Designing a minibinder for a cold-shock DNA-binding protein

The target is a cold-shock DNA-binding protein from Desulfovibrionaceae, possibly a single domain of it. Its binding site lies mostly on beta strands, where exposed aromatic side chains are bordered by polar residues and loops.

Target sequence: MRYKGEVTWFNEQKGFGFISGEDGKDVFVHYTEIVRDGFQTLEPGERVTYGLTDEDTGPKAVEVRPEEEARVSTLL

Starting binder, 74 residues in three helices: PPIKEAAIIAIDYVKEQGGGFTEEDVRSFRETLDYLQRRIDEARAAGDEAATRRLREIYEDMENILREVLEAMQ

Co-folded model of the target and the binder:
């Protein structure tokens, strides 16, 4: 299942940060879970999609991806 | 309001690395808050209410996380 959220903070030196989920839950993200071209870093306010781990019920993100460049569908 | 569980995970992660949050980490949190404040001010000046609201929410979440980190450091 994929969730949506926005990055609240990310520390490149320690390699982790947080996501504020659209469902109101804070989520931990480790840099190794970041899937993007280039450096595995995030910016505050960046919109992302992510999964949550099933093995632990804690709020840890997996496969964190930048929300793709939105292609606004042509208005109907 | 519930405890920020993501901050608890981060505290445990840093302990597993053989250390803890340091004064440099707190400085990084505060610098990020300062940057977010400037972004909030810019969004308000630009009349971008959606961005202003989103950035303010991120700022407040960050403050709450920092509070939990500071408590863990004593």

All structures and outcomes here are computed rather than measured, so every statement about binding is a prediction.

Initially, binder helix 1 covers target F16, F18 and F28, while helices 2 and 3 meet target W9 and F18. Each step makes substitutions in the best design so far and is compared with it. Substituted residues always belong to the binder.

Step 1. D61N replaces a helix 3 aspartate lying near the like charge of target D26. In silico, it should raise affinity greatly, and it is carried forward. The asparagine rests against target D26 and hydrogen-bonds to the backbone of target G24. Trading charge repulsion for a hydrogen bond probably explains the gain.

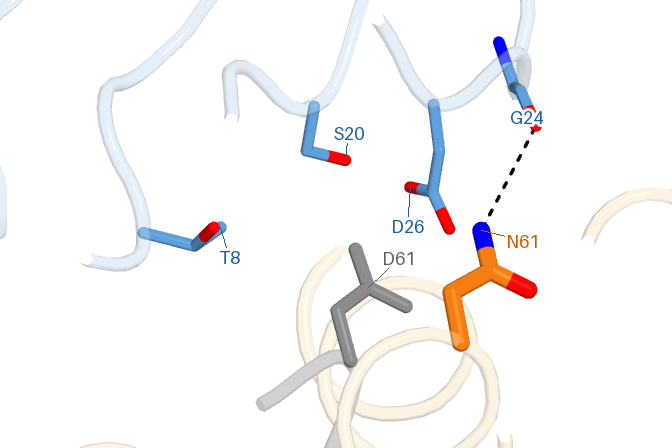
D61N with target T8, S20, G24 and D26; close-ups show the old side chain in gray, the new in orange and target residues in blue. Dashes in these pictures mark polar contacts in a single prediction; only those that persist from model to model count as bonds in the text.

Step 2. A10M/E57S changes a helix 1 alanine nestled against target F16, F18 and F28, and a helix 3 glutamate grazing target G24. Predicted binding deteriorates sharply, and the pair is dropped. The binder cannot be placed reliably on the target. Methionine may be too large for the space among the rings, though neither substitution is tested alone.

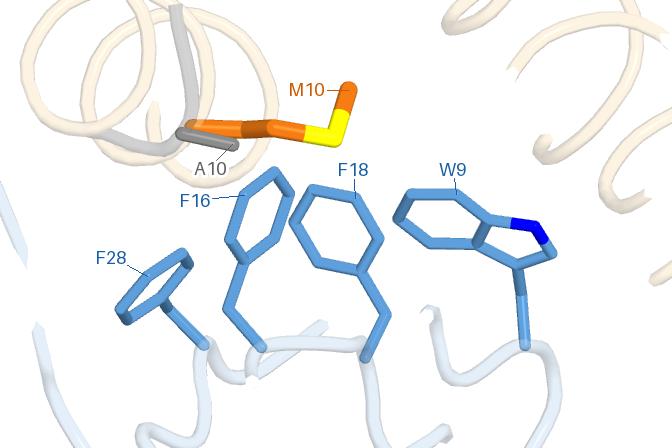
A10M with target W9, F16, F18 and F28.

Step 3. I58R replaces a helix 3 isoleucine that currently touches target S20. Modelled affinity is greatly reduced, so isoleucine stays. Arginine forms a salt bridge with target E6, but binder N61 loses its contacts with target G24 and D26. The new charge pair apparently fails to repay the disruption nearby.

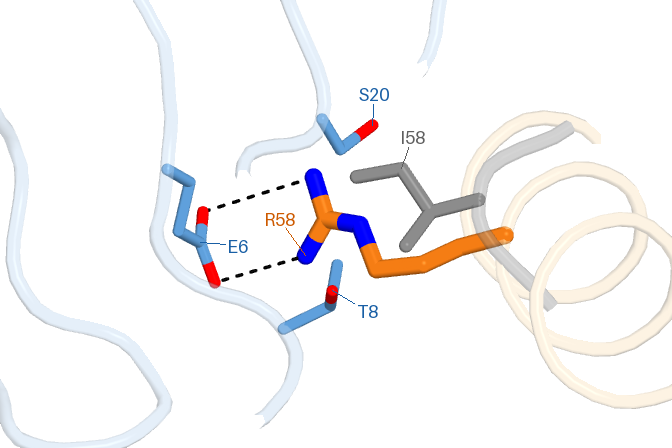
I58R with target E6, T8 and S20.

Step 4. F29M/M62F alters a helix 2 phenylalanine against target W9 and F18, and a helix 3 methionine against target W9. This form is predicted to perform better than the best design so far, and both substitutions are kept. Binder M29 retains only target W9, while binder F62 covers target T8 and W9. Binder T32 gains a hydrogen bond to the target T8 backbone, and binder I65 reaches target D26. Moving the ring between helices may improve the fit, with credit belonging to the pair.

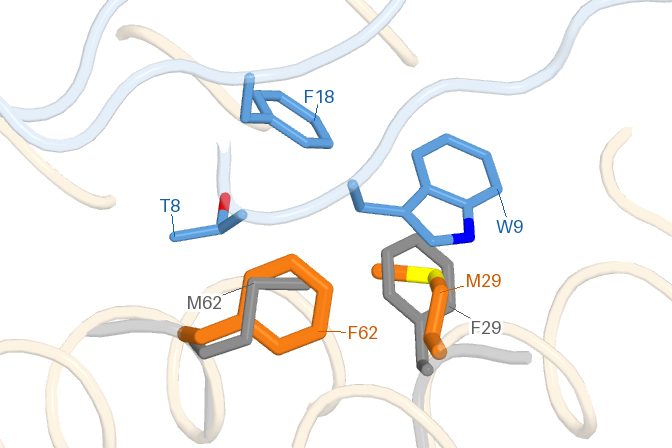
F29M/M62F with target T8, W9 and F18.

Step 5. G20E puts a charge on a binder loop position that brushes target K14. In silico, it should not alter affinity appreciably, and glycine stays. The glutamate also only brushes the lysine, and the lack of a salt bridge may explain its indifference.

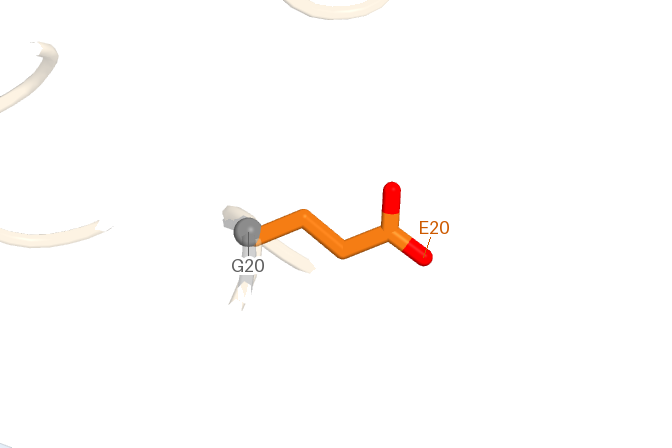
G20E, with no target residue near enough to draw.

Step 6. I3P/I9E changes a loop isoleucine without a lasting target contact and a helix 1 isoleucine lying against target F28, G58, P59 and K60. Computed binding holds steady, and the pair is not adopted. The proline skims target D26, while the glutamate keeps target F28 and K60 and forms a salt bridge with the latter. That bridge may offset the lost packing.

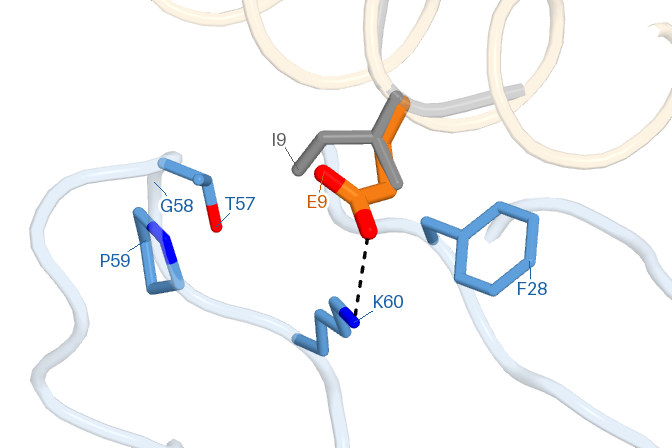
I9E with target F28, G58, P59 and K60.

Step 7. T32Y/F62N replaces the helix 2 threonine hydrogen-bonded to the target T8 backbone and the helix 3 ring on target T8 and W9. Expected affinity is much reduced, and both are discarded. No dependable model of the complex emerges. Crowding by tyrosine and loss of the phenylalanine's packing are both plausible causes.

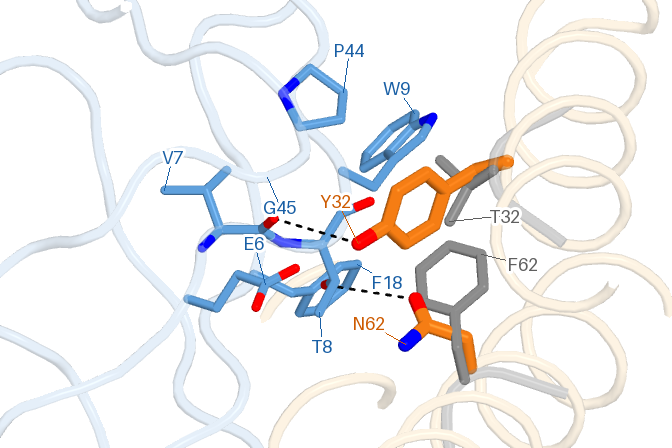
T32Y/F62N with target residues including T8, W9, F18 and P44.

Step 8. E57N removes a helix 3 charge at the fringe of target G24. The variant is predicted to perform on a par with the best design so far and is set aside. Asparagine finds no consistent partner, suggesting that this position contributes little. Elsewhere, binder D25 gains contact with target W9, and binder Y35 leaves target P44.

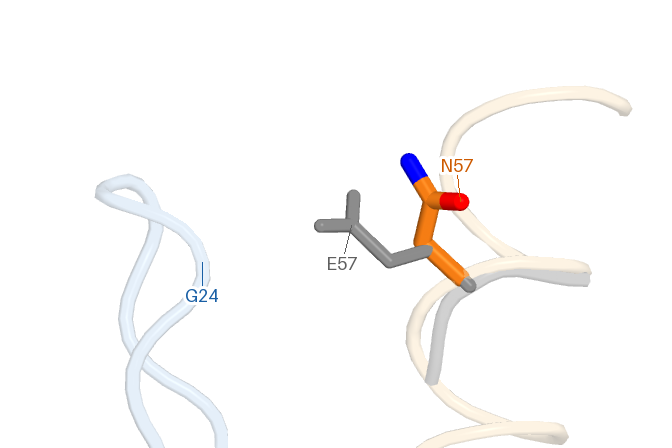
E57N with target G24.

Step 9. E5F/F21V changes a helix 1 glutamate on target P59 and a loop phenylalanine spanning target W9 and F16. In silico, the pair should lower affinity greatly, so it is dropped. The new ring meets target G58, binder I9 loses target P59, and the valine makes no stable contact with the target. Valine's short reach is a likely cause, although E5F may contribute.

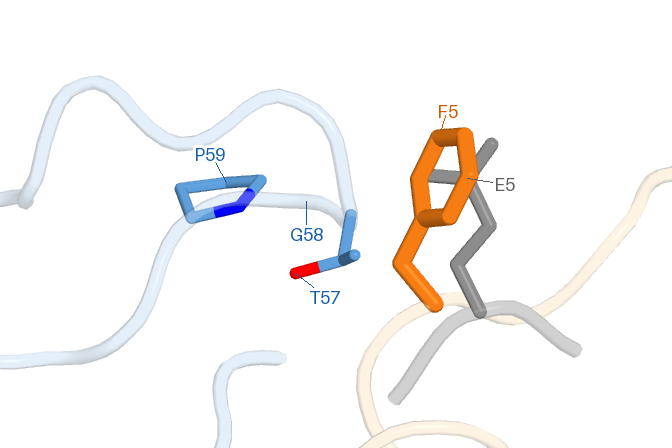
E5F with target T57, G58 and P59.

Step 10. A6G/Y13F trims two helix 1 residues. The alanine sits against target F18, D26 and V27; the tyrosine lies on target F16, F28 and H30, hydrogen-bonding to that histidine and the target K14 backbone. Modelled binding deteriorates severely, and neither is kept. Glycine makes only glancing contacts, while phenylalanine preserves the packing without the hydrogen bonds. This step alone cannot separate the two losses.

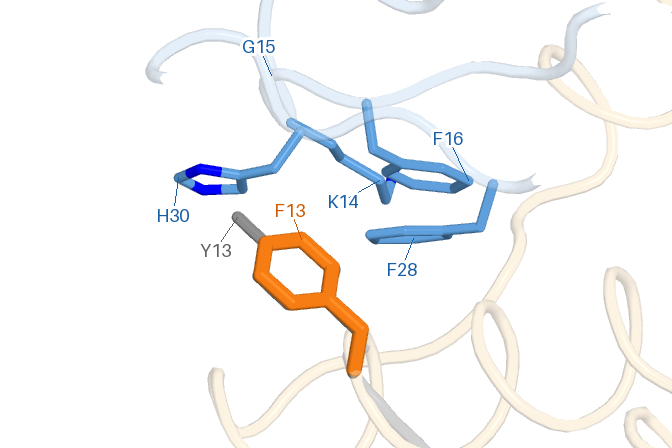
Y13F with target K14, F16, F28 and H30.

Step 11. R54Y/F62N changes two helix 3 residues, an arginine against target E22 and the phenylalanine against target T8 and W9. Predicted affinity is strongly reduced, and the pair is rejected. Tyrosine contacts target G21 and E22, hydrogen-bonding to the glycine's backbone, and asparagine hydrogen-bonds to target T8. These bonds may not compensate for the lost ring, which would fit step 7, though F62N is never isolated.

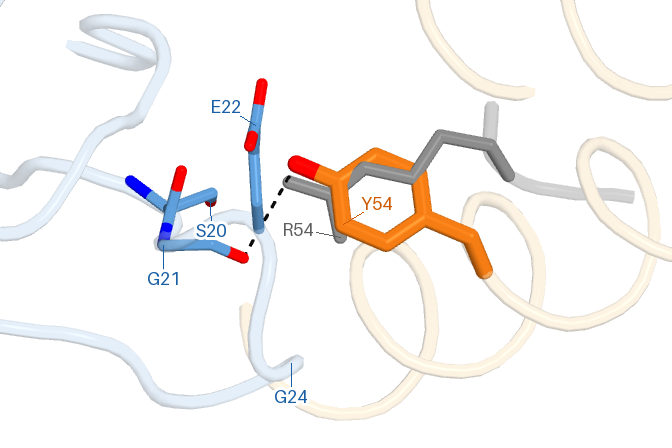
R54Y with target S20, G21, E22 and G24.

Step 12. F21K/M29K puts lysines in place of the loop phenylalanine on target W9 and F16 and the helix 2 methionine on target W9. This form is expected to perform far worse than the best design so far and is discarded. Its placement on the target is uncertain, but burying charges against an aromatic patch is probably costly.

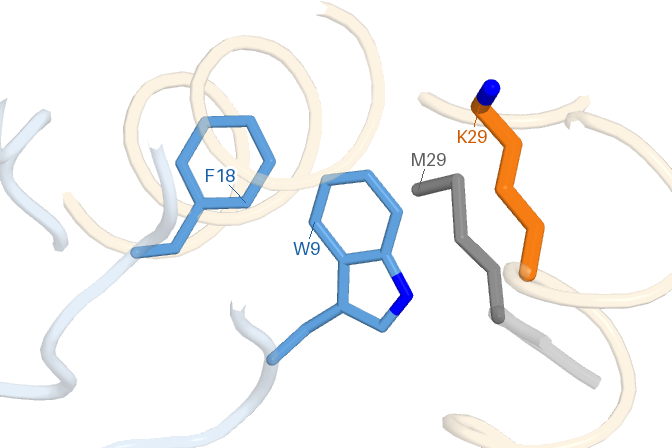
M29K, overlaid on the earlier design's pose, with target W9 and F18.

Step 13. A7M/V14Y enlarges two helix 1 residues, an alanine just reaching target F18 and a valine against target K14 and F16. In silico, affinity should fall steeply, so both originals stay. Methionine now rests on target F18 and tyrosine keeps the valine's partners, but binder I9 and Y35 lose target P59 and P44, respectively. The added bulk may shift how the binder sits.

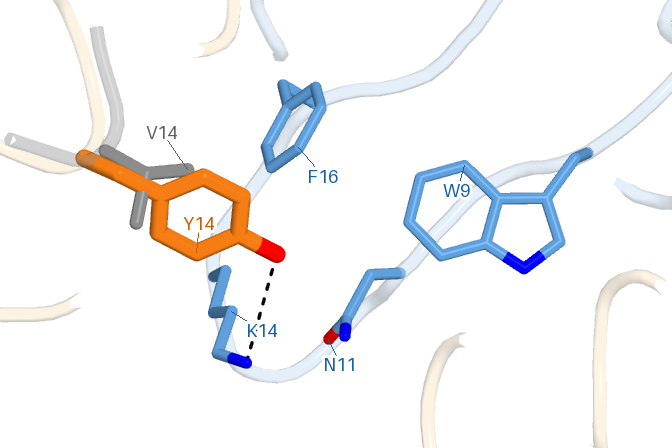
V14Y with target W9, N11, K14 and F16.

Step 14. E5V replaces the helix 1 glutamate on target P59. Predicted binding holds steady, and glutamate is retained. Valine lightly touches target T57, G58 and P59, and binder I9 again loses that proline. This loss seems tolerable, which points toward F21V in step 9 without clearing the bulkier E5F.

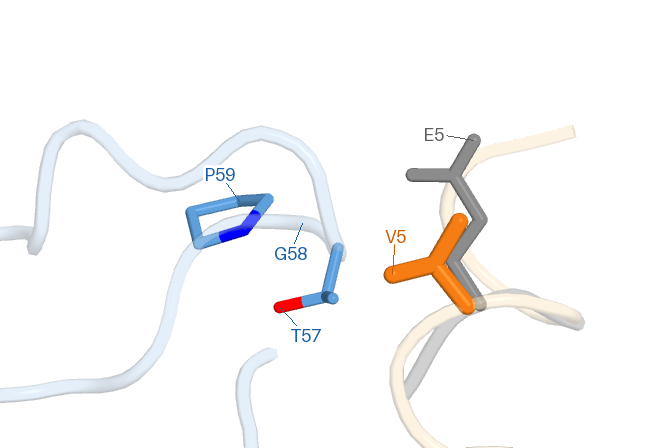
E5V with target T57, G58 and P59.

Step 15. S28F/Y35F alters two helix 2 residues, a serine hydrogen-bonded to target W9 and a tyrosine on target P44. Computed affinity is reduced, and the pair is left behind. Both new rings keep those partners, but the serine's hydrogen bond disappears, as does the one from binder T32 to the target T8 backbone. Losing these polar contacts may account for the decline.

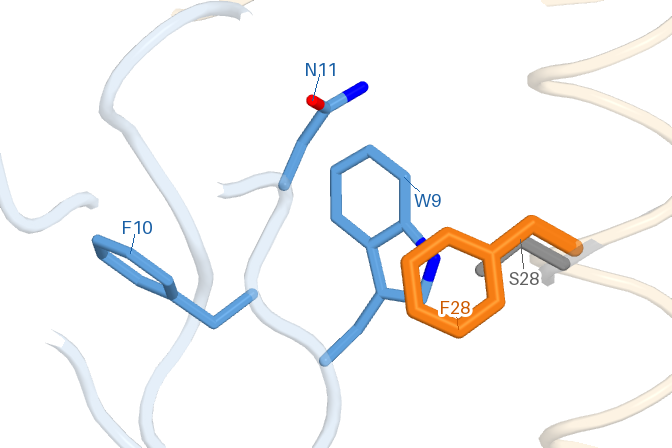
S28F with target W9, F10 and N11.

Step 16. Y13F, now alone, removes the helix 1 hydroxyl that hydrogen-bonds to target H30 and the target K14 backbone. It is predicted to perform on a par with the best design so far, and tyrosine stays. The ring still covers target F16, F28 and H30, so the hydroxyl appears dispensable. That implicates A6G in step 10.

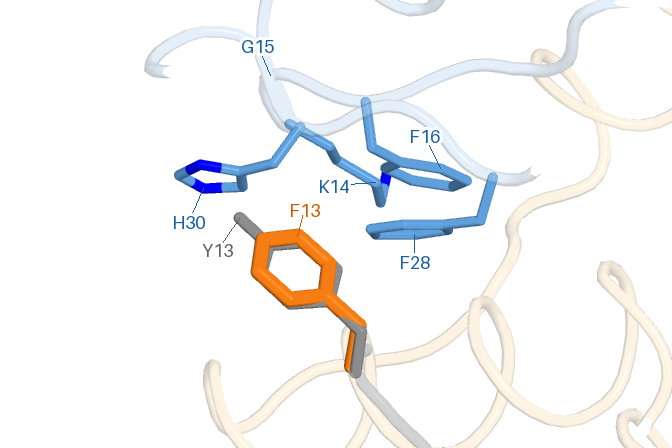
Y13F with target K14, G15, F16, F28 and H30.

Step 17. A6G/I58T shrinks the helix 1 alanine on target F18, D26 and V27 and the helix 3 isoleucine on target S20. In silico, this should lower affinity greatly, and it is not kept. Threonine adds a hydrogen bond to target S20, but glycine scarcely reaches target F18, and contacts with target P44 and P59 vanish. As in step 10, glycine may leave a gap or loosen the helix, though I58T could share responsibility.

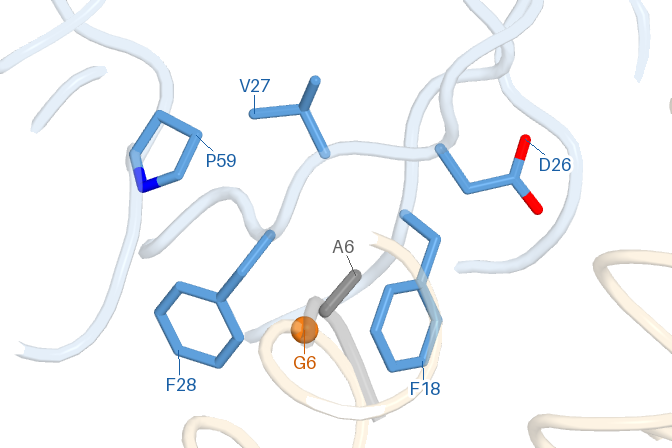
A6G with target F18, D26, V27 and F28.

Step 18. K4S/E42R changes a loop lysine and a helix 2 glutamate, neither in regular contact with the target. Predicted binding improves over the best design so far, and both are kept. Serine grazes target D26 and arginine grazes target L76. Such faint contacts do not explain the gain.

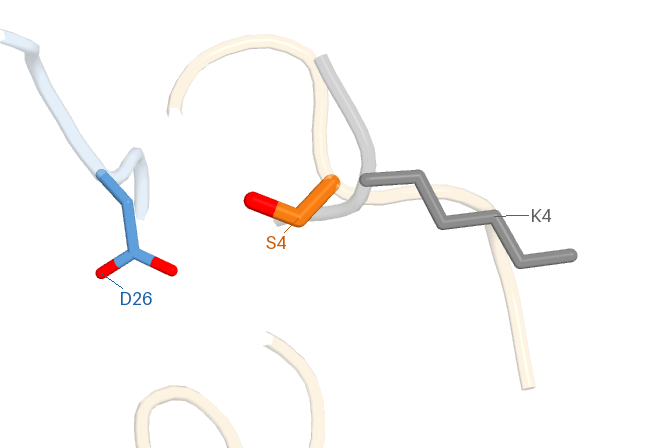
K4S with target D26.

The best design overall carries K4S/F29M/E42R/D61N/M62F. It is predicted to bind far better than the start, with a confidently modelled interface.

Final sequence: PPISEAAIIAIDYVKEQGGGFTEEDVRSMRETLDYLQRRIDRARAAGDEAATRRLREIYENFENILREVLEAMQ

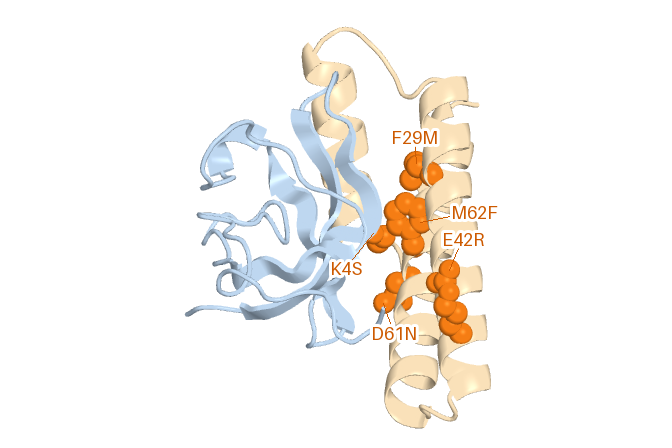
The final complex, with the target in pale blue, the binder in pale orange and side chains that differ from the start as orange spheres.

The predictions favor a close, largely nonpolar cover over target W9, F16, F18 and F28. On the binder, that means alanines at 6 and 10, a compact valine at 14, aromatic rings at 13 and 21, and methionine at 29 paired with phenylalanine at 62. Around this core, they favor neutral asparagine at binder 61 beside target D26, isoleucine at 58, and small hydrogen-bonding side chains at 28 and 32. Binder positions 5, 20 and 57 appear more tolerant.

The clearest things to avoid are a negative charge at binder 61 and arginine at 58. Paired substitutions also argue, less directly, against glycine at 6, extra bulk on the aromatic-facing side of helix 1, and polar or charged replacements at 21, 29 and 62. In these models, a new hydrogen bond or salt bridge is no assurance of a gain when existing packing is lost.